Scientist: The surface this nanobody covers is a patch of helices, strands and loops on a glutaredoxin domain-containing protein from Digenea.

The target sequence is: MRTADFIEAKLKQRPVLLISKEGCPVCKAIEGILSNYKLNSKRPDNYEVLYIESRKDCGVIETYLWHKLIYRNRQVPHLFVDGSHVGGAKEIQLLHDSGNLGPILQNAGKKYVPLLKPALKGSCY

The starting nanobody is: QLQLVESGGGLVQAGGSMRLSCAASRNIINFEMGWHRQAPGKQRELVAKILAIITAYADSVKGRFTISRDNTKNTVYLQMNSLKVEDTAVYYCAASRLAYPKKYWGQGTQVTVSS

Predicted structure:
Amino acid sequence: MRTADFIEAKLKQRPVLLISKEGCPVCKAIEGILSNYKLNSKRPDNYEVLYIESRKDCGVIETYLWHKLIYRNRQVPHLFVDGSHVGGAKEIQLLHDSGNLGPILQNAGKKYVPLLKPALKGSCY
Amino acid sequence: QLQLVESGGGLVQAGGSMRLSCAASRNIINFEMGWHRQAPGKQRELVAKILAIITAYADSVKGRFTISRDNTKNTVYLQMNSLKVEDTAVYYCAASRLAYPKKYWGQGTQVTVSS
């Protein structure tokens, strides 16, 4: 399996995916922040931390991330929600501190609500 | 399903400013939102996109256009400053989540920049 196929499969499989390294103090701080949200309490496979530093393909993963990320930053950690890059350490910290991280995480993996047709006339009585 | 409705387009003189809005029919917090444009005879092109707090812009609009979102109103904005005649196009709002193949489009709003 190619490295890109593996990462793409993980992005589809996990509503919340953190790309991390075990020996990274910033990564551990971010993992600590995310632990406050109890991401696996309702679905045990909702959240995964993917540790990359001891993998043979670590460098290939980092190159893939650099090309995939909006701002071209290969330094872990990187948070993905529903397959989309939410941010690295700075952005995750900012979202947490502003109270905006919770709603993003709570909506992970939710199916779209059916299209609501606008009411053409008011419903009454 | 997700409906997107653009507004705010119209006629503006070169050098002027205009703000486009895209109202979504539901919560867009986990969506990558974007603005695309299509000039007559050209292919639709990405103008700007936003996910959470991360933004990206086409080179032709950097420094002039700003994308933003208000999740409490389920609305995305495109502030367009220093408009040029070449910015004339139909502007479309788009929404996607990369884990899901469905991409949603609005019907578009015309922006015309006159010299």

How should I read the comparisons?

Colleague: Every structure and binding outcome here is predicted by computer, and none is measured. Each variant is made from the running best and compared with it. Numbering is sequential along each chain, with no antibody scheme.

Scientist: What does A56→D do in the binder's CDR2?

Colleague: It makes binding less likely, by the model. Alanine rests against target I70, while the aspartate variant has no reliable placement. A charge beside that hydrophobic side chain may be costly in this setting.

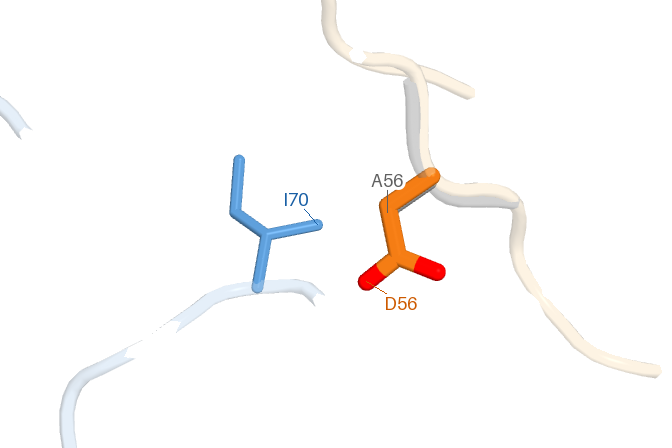
A56→D is overlaid on the earlier pose near target I70, with the old side chain gray, the new one orange and the target blue. Each close-up shows one of several predicted models, with close polar atoms joined by dashes; the text follows the consensus of the predictions, so the two can differ.

Scientist: And R26→F in CDR1?

Colleague: This variant is more likely to bind, by the model, and becomes the running best. Arginine touches target V113, whereas phenylalanine has no lasting partner. Elsewhere, binder L2 meets target P114, binder N27 hydrogen-bonds to target N107, and binder I53 reaches target L95. The benefit may therefore be indirect.

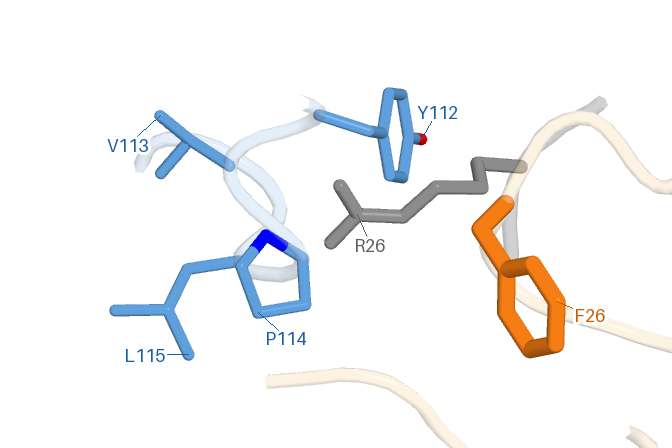
R26→F is shown with target Y112, V113, P114 and L115.

Scientist: How about I54→Y in CDR2?

Colleague: By the model, it is less likely to bind. Isoleucine nestles against target I70, Y71 and E91, and with tyrosine the placement becomes uncertain. The larger ring may fit that space poorly.

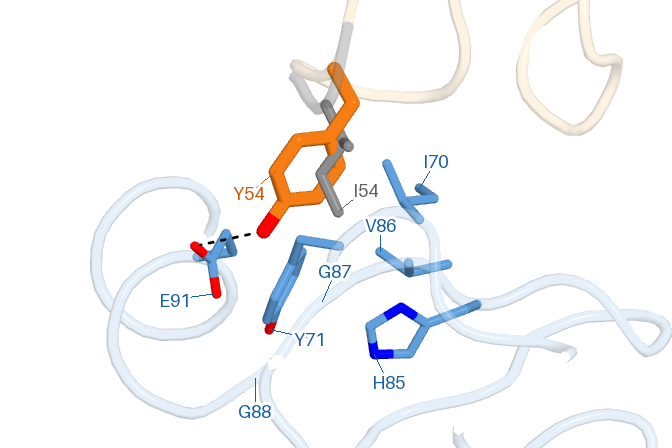
I54→Y is shown with target residues including I70, Y71 and E91.

Scientist: What happens with I29→E in CDR1?

Colleague: Binding is far less likely in the model. Isoleucine lies along target P103, I104 and N107, while glutamate yields no convincing complex. That helical patch probably offers little compensation for burying a charge.

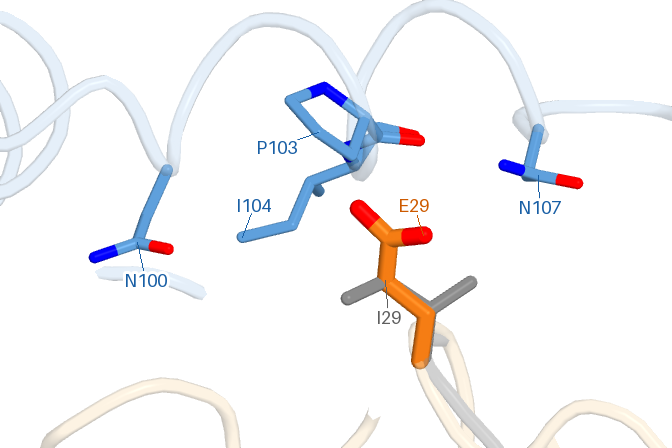
I29→E is overlaid on the earlier pose beside target P103, I104 and N107.

Scientist: And next door, N30→W?

Colleague: The model makes it much less likely to bind. Asparagine hydrogen-bonds to target D82 and the backbone of I104 and N107. The tryptophan variant has no dependable pose, plausibly because a bulky ring cannot reproduce the small amide's bonds.

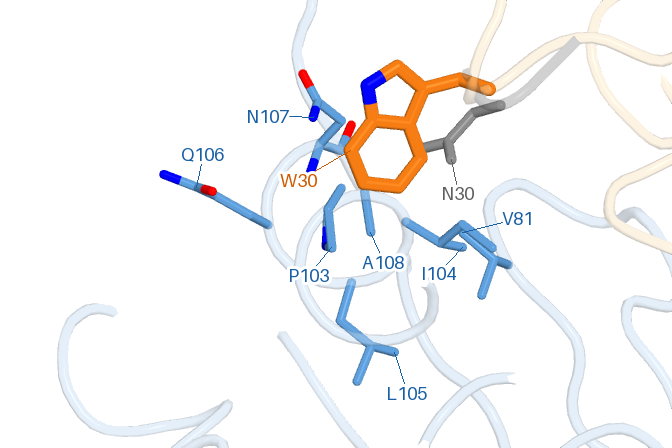
N30→W is overlaid on the earlier pose near target V81, I104 and N107.

Scientist: What of R97→T + A99→K in CDR3?

Colleague: That pair is far less likely to bind, by the model. Binder R97 forms a salt bridge with target D82, and binder A99 bonds to it backbone to backbone. The variant cannot be placed reliably. Lost charge pairing or added bulk could be responsible.

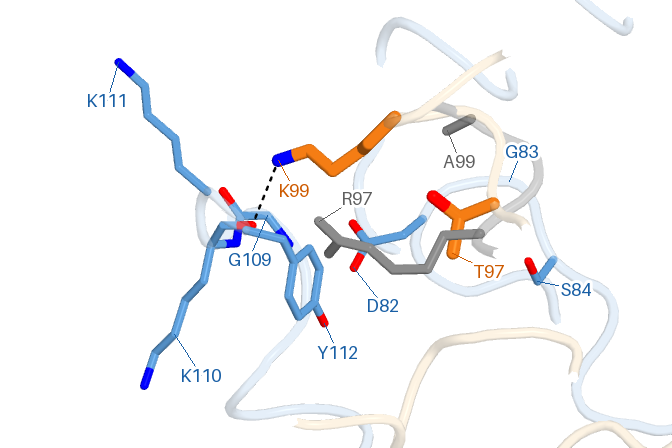
R97→T + A99→K is shown with target residues including D82, G83 and S84.

Scientist: How does I53→E fare in CDR2?

Colleague: Its modelled chance of binding drops sharply. Isoleucine leans on target E91, L94 and L95, and no clear arrangement emerges with glutamate. An acid seems poorly suited to two leucines and another acid.

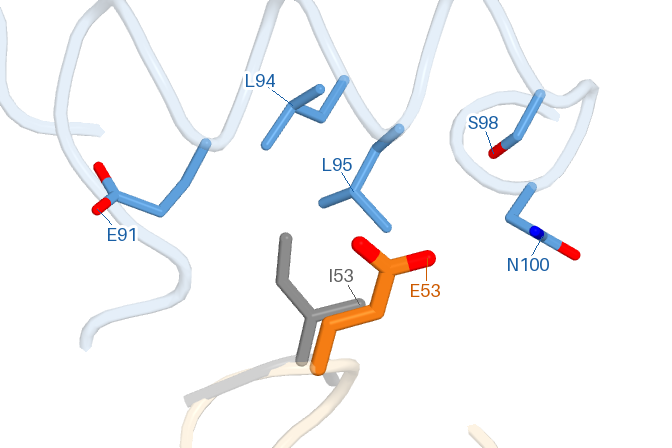
I53→E is overlaid on the earlier pose by target E91, L94 and L95.

Scientist: What about N30→H + L98→Y, across CDR1 and CDR3?

Colleague: The variant is much less likely to bind, by the model, and its pose is unresolved. It replaces both the hydrogen-bonding asparagine and a leucine that touches target G83 and bonds through its backbone to target S84. Either ring might disrupt the fit.

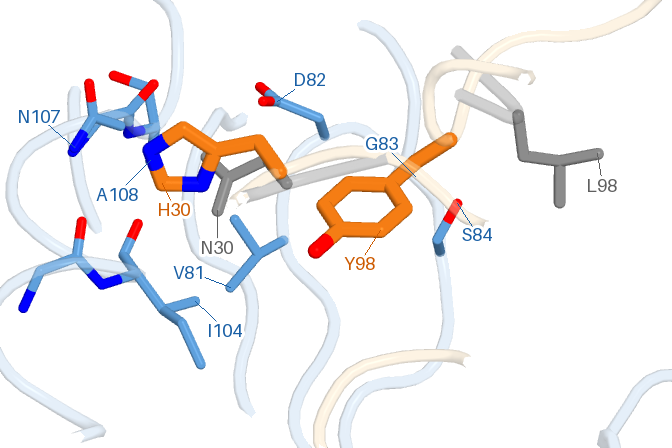
N30→H + L98→Y is overlaid on the earlier pose near target D82, G83, S84 and I104.

Scientist: And I29→L + R97→K?

Colleague: By the model, binding becomes far less likely. The original residues meet the target's P103 helix and D82, respectively, but the variant finds no settled position. Hydrophobicity and charge are preserved, so shape may matter at one or both sites.

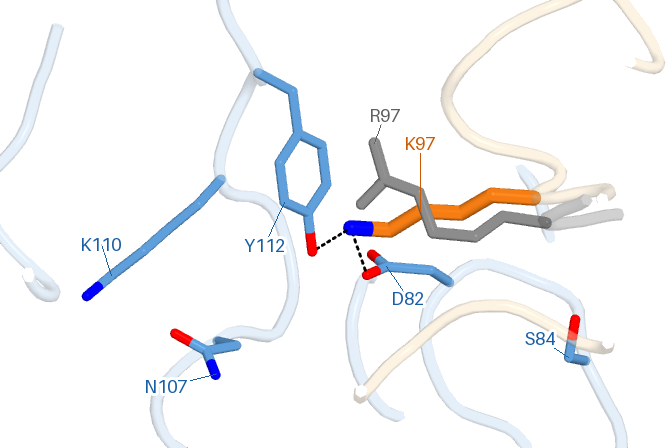
R97→K is shown with target residues including D82, S84 and K110.

Scientist: What comes of F26→H + N30→L in CDR1?

Colleague: They leave it much less likely to bind in the model, with no trustworthy pose. Binder F26 has no stable contact to lose, while leucine cannot make the side-chain hydrogen bonds of binder N30. That suggests position 30, without isolating it.

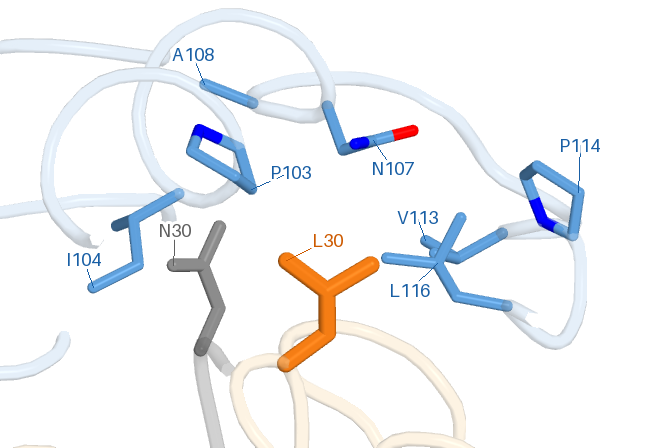
N30→L is shown with target residues including I104, N107 and A108.

Scientist: What does R97→N do alone?

Colleague: Binding is far less likely, by the model. Asparagine is shorter and neutral, so it cannot keep the salt bridge to target D82, and the complex is poorly defined. Arginine's reach may matter alongside its charge.

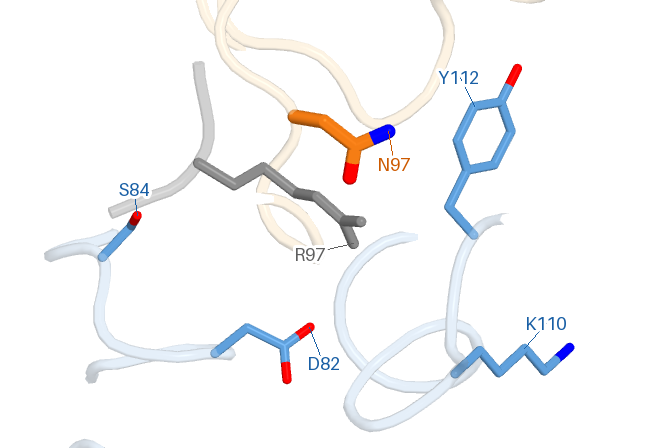
R97→N is shown with target D82, S84, K110 and Y112.

Scientist: And I29→Y + R97→Y?

Colleague: The model rates this variant much less likely to bind. Rings replace the isoleucine against the target's P103 helix and the arginine at target D82, leaving no credible placement. Their separate effects are unknown.

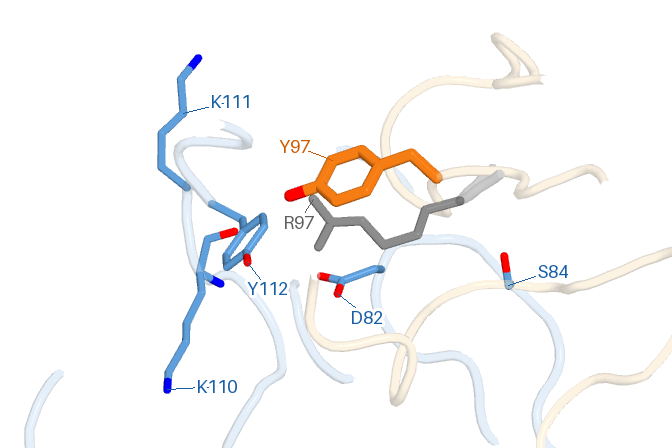
R97→Y is overlaid on the earlier pose near target D82, S84 and Y112.

Scientist: How about A99→S in CDR3?

Colleague: It is far less likely to bind, by the model. Alanine sits against target D82 and shares a backbone hydrogen bond with it, while serine leaves the pose uncertain. Serine could make that same bond, so the contacts don't explain so large a loss.

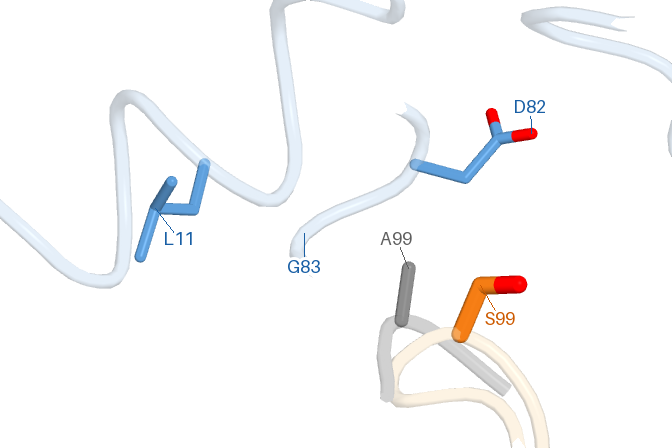
A99→S is shown with target L11, D82 and G83.

Scientist: What happens with L51→D + A99→G, in CDR2 and CDR3?

Colleague: Modelled binding becomes much less likely, and no firm pose remains. Binder L51 lies against target I70 and S84, where a charge may be unwelcome. Glycine removes the methyl group near target D82 and may loosen the loop. Either could contribute.

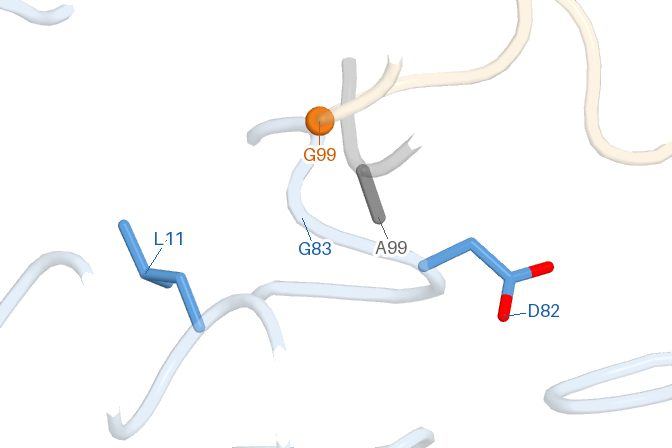
A99→G is overlaid on the earlier pose beside target L11, D82 and G83.

Scientist: And L51→N + A56→D in CDR2?

Colleague: This pair is far more likely to bind, by the model, and joins F26 in the running best. Binder N51 still touches target I70 but trades contact with S84 for a hydrogen bond to the backbone of target H85. Binder D56 only grazes I70.

Elsewhere, binder A52 gains target V86, and binder N30 gains target V81 and S84 while releasing N107. Binder R97 loses its salt bridge. The new bond to H85 may help reseat the loops, but N51 is never tried alone, and D56 alone is unfavorable in the starting design, so the credit stays with the pair.

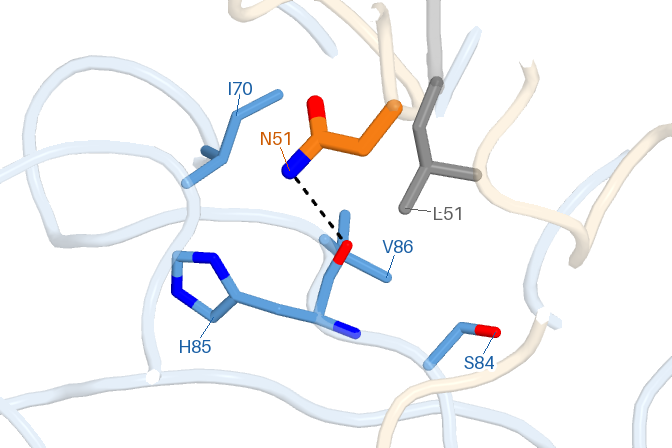
L51→N is shown with target I70, S84, H85 and V86.

Scientist: What does F26→R do in this background?

Colleague: The reversion is less likely to bind, by the model. Phenylalanine only brushes target V113 and L115, whereas arginine settles against target Y112, and binder N30 adds contact with target D82. Those gains don't explain the decline.

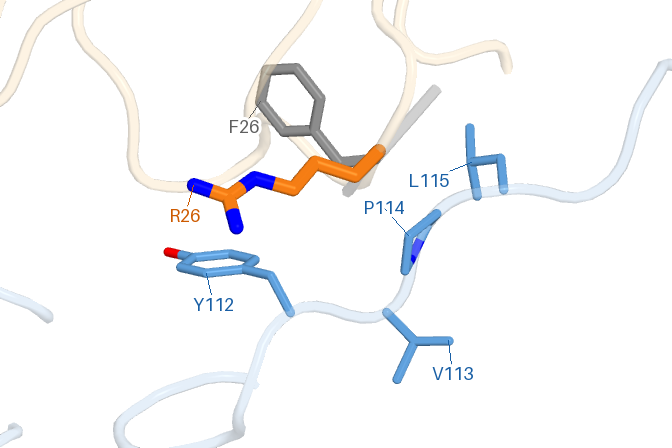
F26→R is shown with target Y112, V113, P114 and L115.

Scientist: Which design is best overall?

Colleague: The one carrying R26→F + L51→N + A56→D. By the model, it is far more likely to bind than the start, and its interface is predicted with confidence.

Its sequence is: QLQLVESGGGLVQAGGSMRLSCAASFNIINFEMGWHRQAPGKQRELVAKINAIITDYADSVKGRFTISRDNTKNTVYLQMNSLKVEDTAVYYCAASRLAYPKKYWGQGTQVTVSS

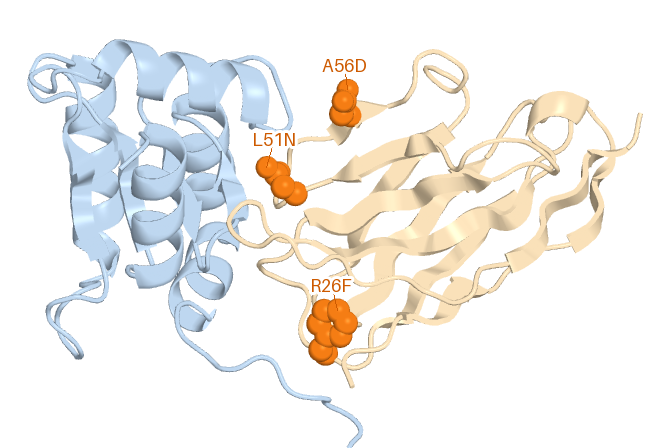
The final complex shows the target in pale blue and the binder in pale orange, with side chains that differ from the start as orange spheres.

Scientist: So what does this target want from a binder?

Colleague: The predictions favor branched hydrophobic side chains at three binder sites: I29 on target P103, I104 and N107; I53 on target E91, L94 and L95; and I54 on target I70, Y71 and E91. They also favor small amides for hydrogen bonding. Binder N30 links to target D82, S84, I104 and Y112, and binder N51, accompanied by D56, bonds to the backbone of target H85.

In CDR3 they favor keeping the long R97 and small A99, which in the final design bond to the backbone of target D82 and G83, respectively. At binder position 26 they prefer phenylalanine to arginine, despite little direct contact.

On the binder, they argue against glutamate at 29 or 53, bulky rings at 30 or 54, asparagine at 97 and serine at 99. Aspartate at 56 is favored only in the combination seen here, so a substitution is best judged together with its neighbors.